Side-chain requirements for an antibody Fv against a Rhodotorula barrel protein

The surface covered by this antibody Fv consists of helical faces, the loops adjoining them and a short stretch of strand, and it mixes nonpolar patches with charged side chains and exposed backbone. It belongs to a stress-response A/B barrel domain-containing protein from Rhodotorula. All structures and binding outcomes described here are computed, and none is measured in an assay.

The target sequence is: MPGKIVHTVFWKWNGSQPADFIAQLRTAAQGMVGQIPGLKRVEMGAPLESTKARSQGWQTMLYAEIESEEALKVYADHQAHVDFKKLTAPYSTEIMAFDIEV

The starting Fv, which is the first working design, is: VH: EVQLVESGGVVVQPGGSLRLSCAASGFTFSDHNMSWVRQAPGKGLEWVSLITGFGFFTYYADSVKGRFTISRDNSKNSLYLQMSSLRAEDTALYYCASYSYLYYYGTPYVMDVWGKGTTVTVSS VL: DIQMTQSPSSLSASVGDRVTITCQASQVIFKSLNWYQQKPGKAPKLLIYDASSLQTGVPSRFSGSGSGTDFTFTISSLQPEDIATYYCQQRGDFPSTFGPGTKVDIK

Backbone model:
Amino acid sequence: MPGKIVHTVFWKWNGSQPADFIAQLRTAAQGMVGQIPGLKRVEMGAPLESTKARSQGWQTMLYAEIESEEALKVYADHQAHVDFKKLTAPYSTEIMAFDIEV
Amino acid sequence: EVQLVESGGVVVQPGGSLRLSCAASGFTFSDHNMSWVRQAPGKGLEWVSLITGFGFFTYYADSVKGRFTISRDNSKNSLYLQMSSLRAEDTALYYCASYSYLYYYGTPYVMDVWGKGTTVTVSS
Amino acid sequence: DIQMTQSPSSLSASVGDRVTITCQASQVIFKSLNWYQQKPGKAPKLLIYDASSLQTGVPSRFSGSGSGTDFTFTISSLQPEDIATYYCQQRGDFPSTFGPGTKVDIK
């Protein structure tokens, strides 16, 4: 049985993003669940305050559970995900993705 | 109590315009994608349009693209469908609906809410 | 666009019978398929989501299976209150699409 994918993405922002930016992103990301096949769960948030010093300046994380590597390829090109990236692109200065099979 | 109530359906002539409204209550409206689904008399269900929670993105069925505009006003808990260039085949019962994939302590469930619909008749 | 087909278009069965309805997608949608029940004059009601997950408050006689393009909906023991039209819906791509429906009656 092919393993599930934990898809993680990290951002640093340019500082011009609106004050409620993370709430907007969280709502948009949650809205992709049920619209993108094989996307099972999405969470977004800032570093936990108690461990923030170890986050090397990363400001926001997306955590996604995707049912297979095939579903990850569909997710990458799905119109809802393409549209989600339009929300982050104007404010992103750095991005890192890190995927594991579980 | 979670509720969706549509209004604005009337008889209108071909080529005319009409705006449908849907009032939402009992849930945090801006957290949820909203949809219009229609059903022509004696026919099956047809998905019409979807708008995302903050209204940033809209999607349409090919049959209505360019003629219908979905919108929302989160301060009024309201969803709208602006219809123009109406045709006889747009005659249908129009449902307002919300489908949201949620978690409760790590357990997924779905909120699926429909209104009773509002009838649009396009007739000369 | 993803086209959905549904079979049969109608059926009649006796109370207690097992009823099976199938749905096919023209493209792979993984498990992004829902089943709805619609009684005359009423809005559709979600029974099964993600191909096989039972919606809260729905009797366990309803079930779904399948992945990819071929999906099955089953009523294990048909009851009089199950007279309705049943629709599948794919939610895997925009625009979302419904199957044409299956009308279920009691003999």

Numbering runs sequentially along each chain and follows no antibody convention. Each candidate is made from the working design and compared with it.

The first candidate combines heavy F56L with light D93S, which makes it bind the target worse in the prediction. Heavy Phe56, in CDR-H2, rests against target Gln24 and Leu87, whereas light Asp93 only grazes target Gln35 and His78. Leucine may cover the helical patch less fully than a ring, but the candidate has no reliable placement and the two effects cannot be separated.

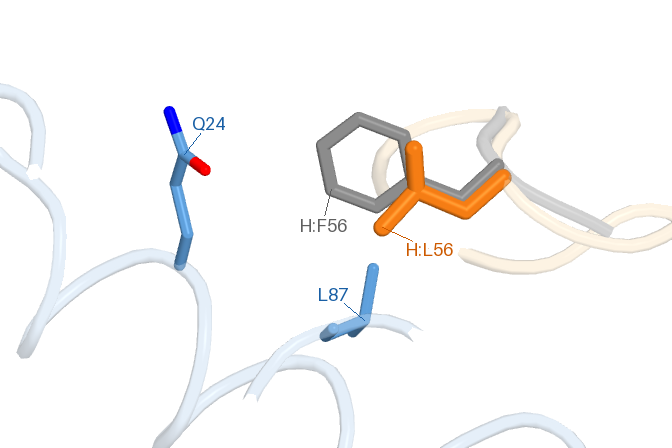
Heavy F56L is overlaid on the earlier pose near target Gln24 and Leu87, with the old side chain gray, the new one orange and the target blue. These views use one predicted model apiece and draw its polar contacts as dashes; the text goes by what most predictions agree on, which may be fewer bonds.

With heavy D31G, G53L and Y103E, predicted binding deteriorates sharply. Heavy Asp31 and Gly53 lie at the margin of target Thr27, while heavy Tyr103 hydrogen-bonds to the backbone of target Lys40 and leans on Arg41. The new arrangement is uncertain. Leucine may crowd a site suited to glycine, and glutamate, despite its complementary charge, lacks the flat face of tyrosine.

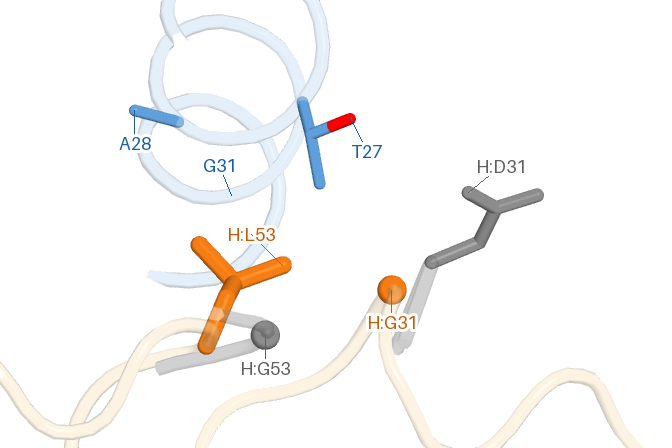
Heavy G53L and D31G are shown with target Thr27, Ala28 and Gly31.

Light S32R together with D93N pushes predicted binding far downward. Light Ser32, in CDR-L1, sits against target Pro37, and light Asp93 is peripheral. No dependable pose emerges, though a long cation could plausibly be hard to fit against this loop.

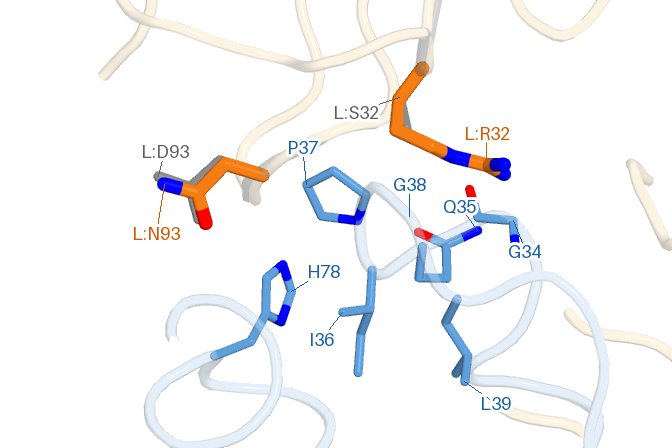
Light S32R and D93N are overlaid on the earlier pose beside target residues 34 to 39 and His78.

The sequence containing light F94R alone is predicted to bind much more loosely. Light Phe94, in CDR-L3, lies against target Gln35 and His78, and with arginine the complex is no longer modelled with confidence. The likely reason is that the amide and imidazole pack well against a flat nonpolar ring, which a flexible, charged side chain imitates poorly.

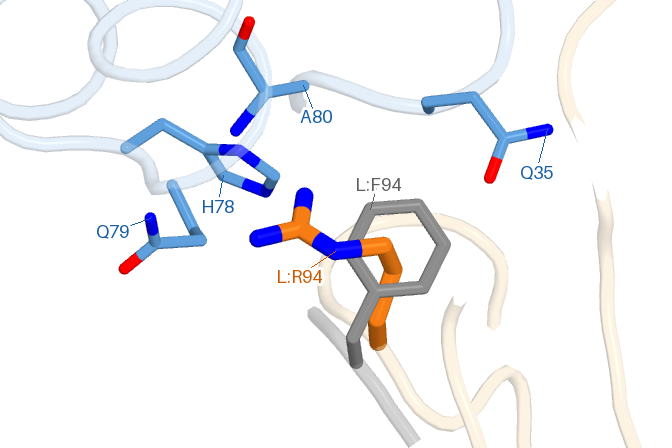
Light F94R is overlaid on the earlier pose near target Gln35, His78, Gln79 and Ala80.

When heavy D31Y, heavy Y59F and light D93Q are made together, expected binding goes down. Both aspartates make only glancing contact, but heavy Tyr59 hydrogen-bonds to target Asp83. Phenylalanine lacks the necessary hydroxyl, which may contribute, although the candidate's contacts are unresolved.

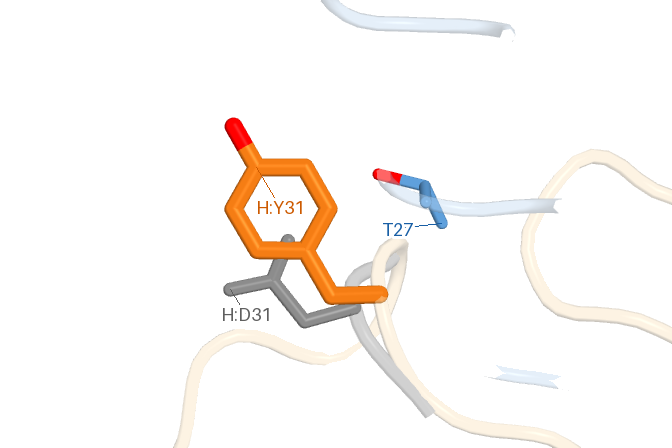
Heavy D31Y is overlaid on the earlier pose beside target Thr27.

With heavy G53T and light D50N, the modelled complex seems far more loosely bound. Light Asp50, in CDR-L2, forms a salt bridge with target Lys40 that neutral asparagine cannot reproduce, and threonine adds a branched side chain near target Thr27. Either could account for the absence of a trustworthy pose.

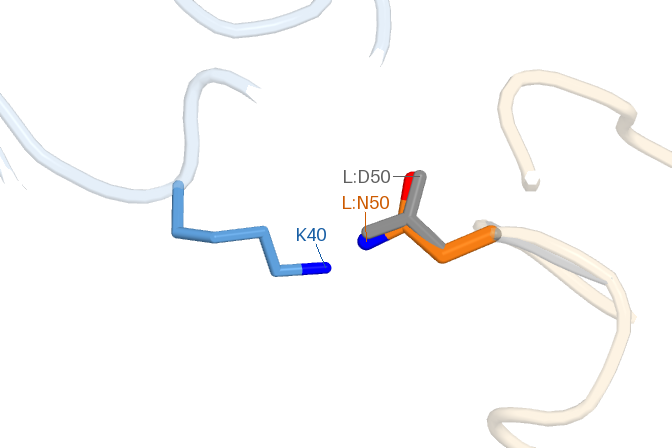
Light D50N is overlaid on the earlier pose beside target Lys40.

Light F30S weakens the predicted binding of the Fv. Light Phe30, in CDR-L1, covers target Pro37, Glu70 and Val74. The serine variant cannot be placed with any certainty, and its short polar side chain probably leaves this largely nonpolar patch uncovered.

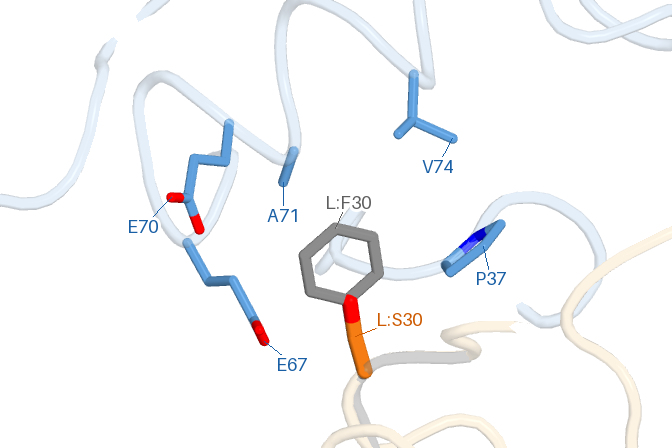
Light F30S is overlaid on the earlier pose near target Pro37, Glu67, Glu70, Ala71 and Val74.

With light F30M, predicted binding improves greatly. Methionine keeps the contact with target Pro37 and exchanges Glu70 and Val74 for Ala71. Taken with the serine result, this suggests that the site needs nonpolar bulk and suits a flexible chain better than a rigid ring. The gain comes even though the backbone hydrogen bond from heavy Tyr101 to target Gln30 is lost. This candidate becomes the working design.

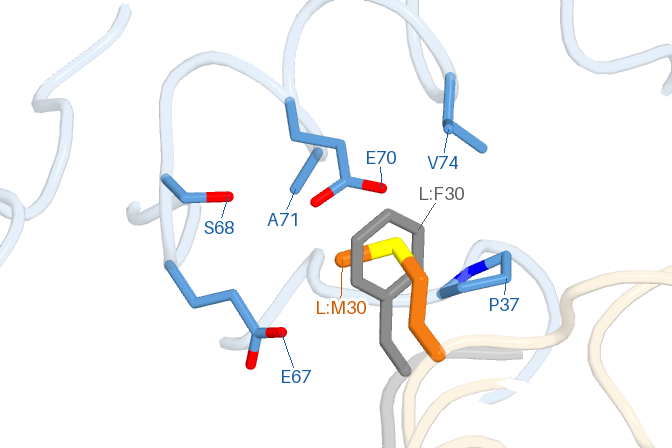
Light F30M is shown with target Pro37, Glu67, Ser68, Glu70, Ala71 and Val74.

Heavy D31E with heavy Y104I moves predicted binding upward. Heavy Glu31 brushes target Thr27 just as aspartate does, and heavy position 104, in CDR-H3, has no persistent contact with either side chain. Their own contacts therefore do not explain the gain, although the bond from heavy Tyr101 to target Gln30 returns, perhaps through an adjustment of the loop. Both replacements are carried forward.

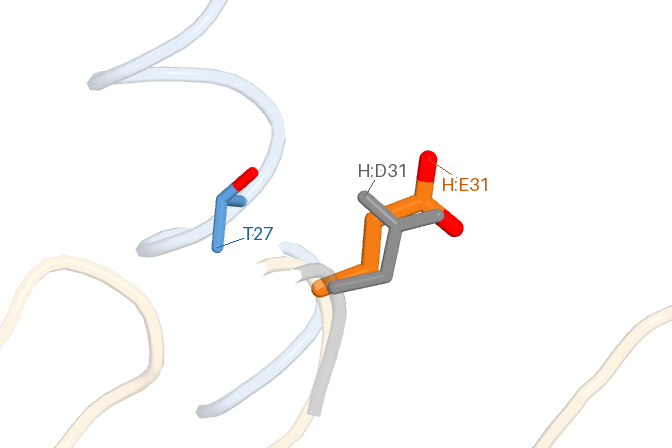
Heavy D31E is shown beside target Thr27.

The sequence containing heavy F56K, heavy Y101V and light S32G is expected to bind far more loosely. Heavy Phe56 packs against target Gln24 and Leu87, heavy Tyr101 engages Gln30, Val33 and Gly34, and light Ser32 touches Pro37, but none of their replacements holds a lasting contact. The Fv shifts, also losing the hydrogen bond from heavy Asn33 to target Gly31 and the packing of light Met30 on Pro37. Disturbing three separate supports at once seems to unseat it.

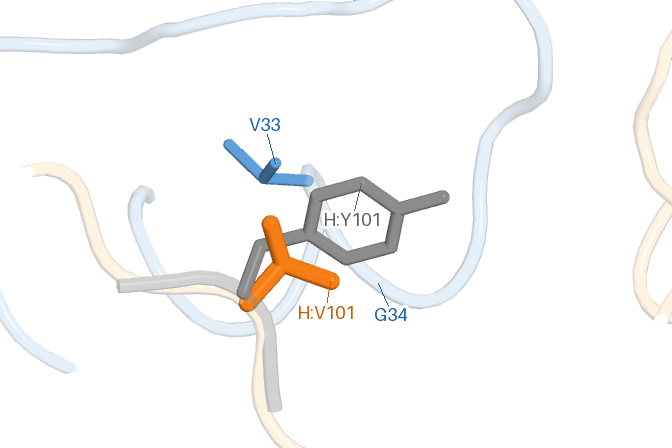
Heavy Y101V is shown with target Val33 and Gly34.

If heavy N33S is made alone, computed binding falls steeply. Heavy Asn33, in CDR-H1, hydrogen-bonds to the backbone of target Gly31, and the serine variant yields no convincing complex. Serine is also polar, but it is shorter and probably cannot reach a partner held in place by the target's fold.

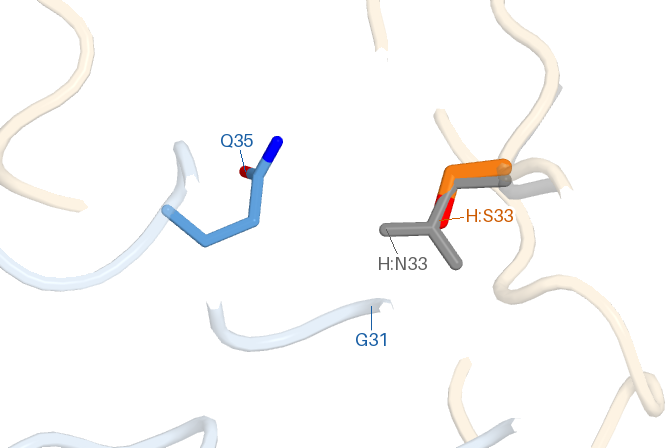
Heavy N33S is overlaid on the earlier pose near target Gly31 and Gln35.

With heavy S30Q, heavy Y101N and light S96N, the modelled complex seems more tightly bound. Heavy position 30 remains marginal to target Thr27. Heavy Asn101 keeps the backbone bond to target Gln30 and the packing on Val33 while giving up Gly34, so a ring is not essential there. Light Asn96 gains a hydrogen bond to target Gln35, where serine has no regular contact. This pairing of amides is a plausible source of the gain, though it is not tested separately. All three replacements enter the working design.

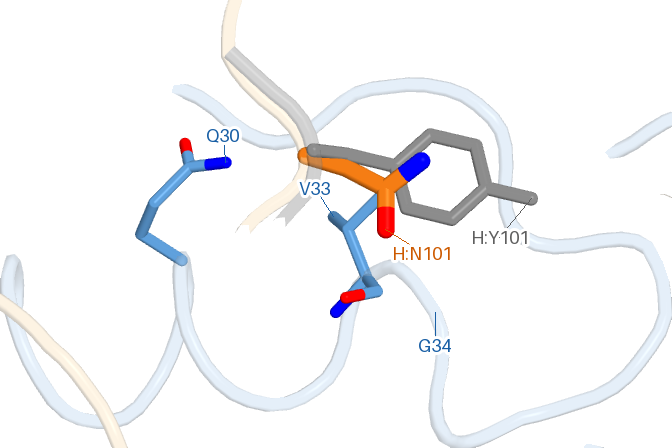
Heavy Y101N is shown with target Gln30, Val33 and Gly34.

Heavy E31F, heavy L50D and light G92N make the Fv a much poorer predicted binder. Heavy Glu31 and Leu50 only skim target Thr27 and Gln35 respectively, while the backbone of light Gly92 hydrogen-bonds to target His78. The resulting pose is doubtful. A side chain at light 92 could distort that backbone, and aspartate at heavy 50 could bury a charge.

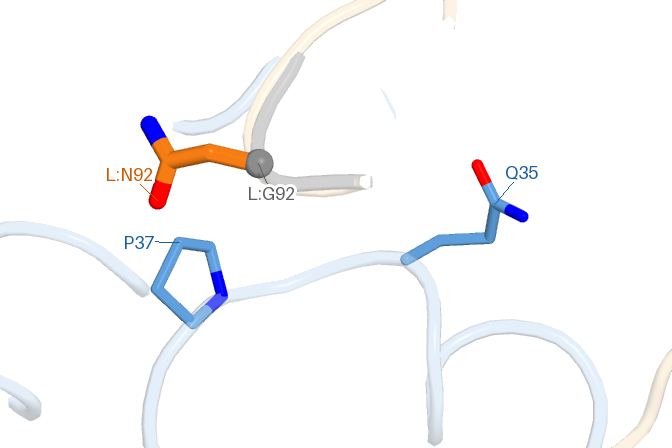
Light G92N is overlaid on the earlier pose near target Gln35 and Pro37.

Under heavy F57H, heavy N101L and light I29W, predicted binding declines severely. Heavy Phe57 spans target Asp83, Lys86 and Leu87, heavy Asn101 holds Gln30 and Val33, and light Ile29 just reaches Pro37. A more polar ring on the helix or the bulk of tryptophan in CDR-L1 might be responsible, but no secure model is available to distinguish the three changes.

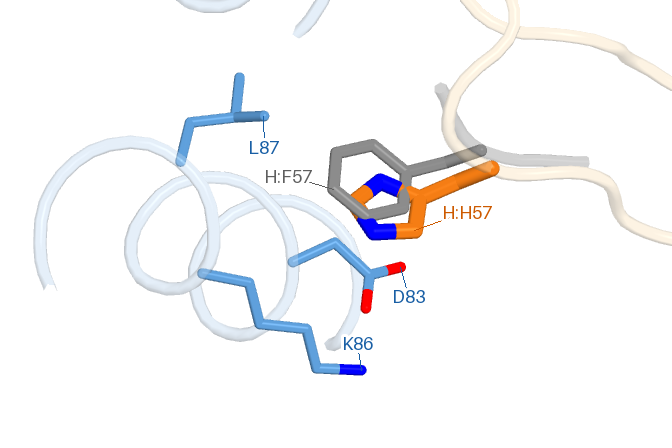
Heavy F57H is overlaid on the earlier pose near target Asp83, Lys86 and Leu87.

Heavy Y103Q with light F94N drives expected binding far down. In this working design heavy Tyr103 rests on target Arg41, and light Phe94 on Gln35 and His78. Both rings give way to smaller amides, and the binding mode becomes indeterminate. The result is consistent with the need for a ring at light 94 inferred from arginine, although heavy 103 may contribute.

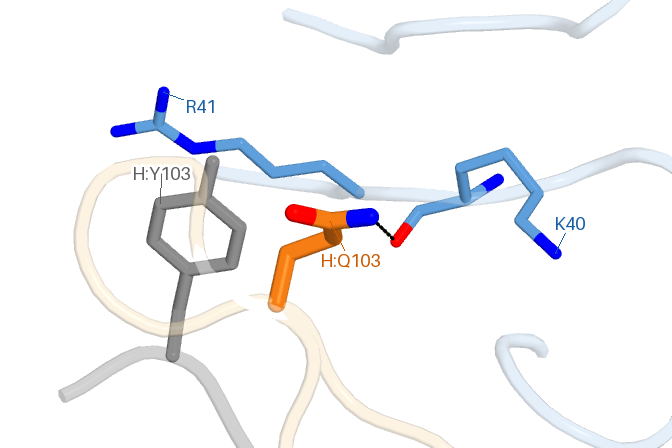
Heavy Y103Q is shown with target Lys40 and Arg41.

The sequence containing heavy F57M, heavy Y109S and light S32D is predicted to bind much more weakly, and its position on the target is unclear. Methionine removes the ring lying across target Asp83, Lys86 and Leu87, and aspartate brings a charge to the contact with target Pro37. Heavy Tyr109 has no stable target contact but might support CDR-H3, so any of the three could matter.

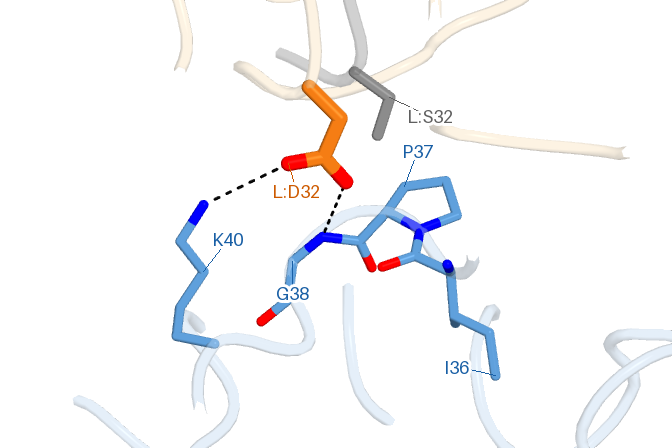
Light S32D is shown with target Ile36, Pro37, Gly38 and Lys40.

The best design overall carries heavy S30Q, D31E, Y101N and Y104I with light F30M and S96N. It is predicted to bind far better than the starting Fv, and its interface is modelled with confidence.

Its sequence is: VH: EVQLVESGGVVVQPGGSLRLSCAASGFTFQEHNMSWVRQAPGKGLEWVSLITGFGFFTYYADSVKGRFTISRDNSKNSLYLQMSSLRAEDTALYYCASYSNLYIYGTPYVMDVWGKGTTVTVSS VL: DIQMTQSPSSLSASVGDRVTITCQASQVIMKSLNWYQQKPGKAPKLLIYDASSLQTGVPSRFSGSGSGTDFTFTISSLQPEDIATYYCQQRGDFPNTFGPGTKVDIK

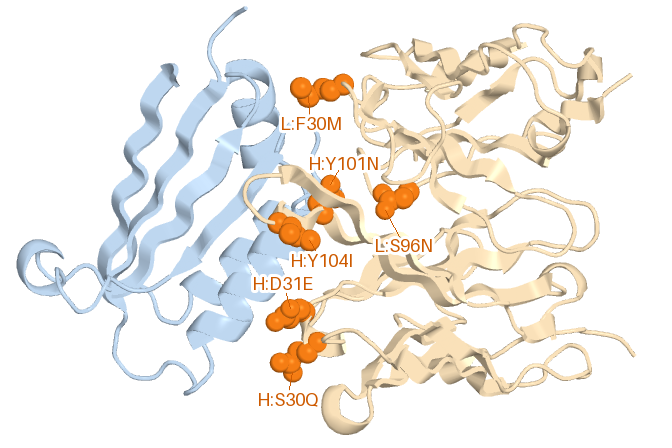
The final complex is shown with the target pale blue, the binder pale orange and the side chains that differ from the start as orange spheres.

The predictions favor a binder that combines nonpolar coverage with well-placed polar groups. The clearest evidence, from single replacements, supports methionine at light 30 against target Pro37 and Ala71, phenylalanine at light 94 against Gln35 and His78, and asparagine at heavy 33 for the backbone of Gly31. Serine at light 30 or heavy 33 and arginine at light 94 are disfavored.

The remaining preferences rest on modelled contacts and combined replacements, and are less certain. Heavy Phe54, Phe56 and Phe57 cover the target helices around Gln24 and Leu87, and heavy Tyr103 lies on Arg41. Heavy Tyr59 supplies a hydroxyl to target Asp83, light Asp50 a negative charge to Lys40, and light Asn96 an amide to Gln35, while light Arg91 bonds to the backbone of Gly34. Heavy 101 can keep its backbone bond to target Gln30 as either tyrosine or asparagine. The predictions also favor leaving heavy Gly53, light Gly92 and light Ser32 small and uncharged, and avoiding the exchange of the rings at heavy 56, 57 and 103 for smaller or charged side chains.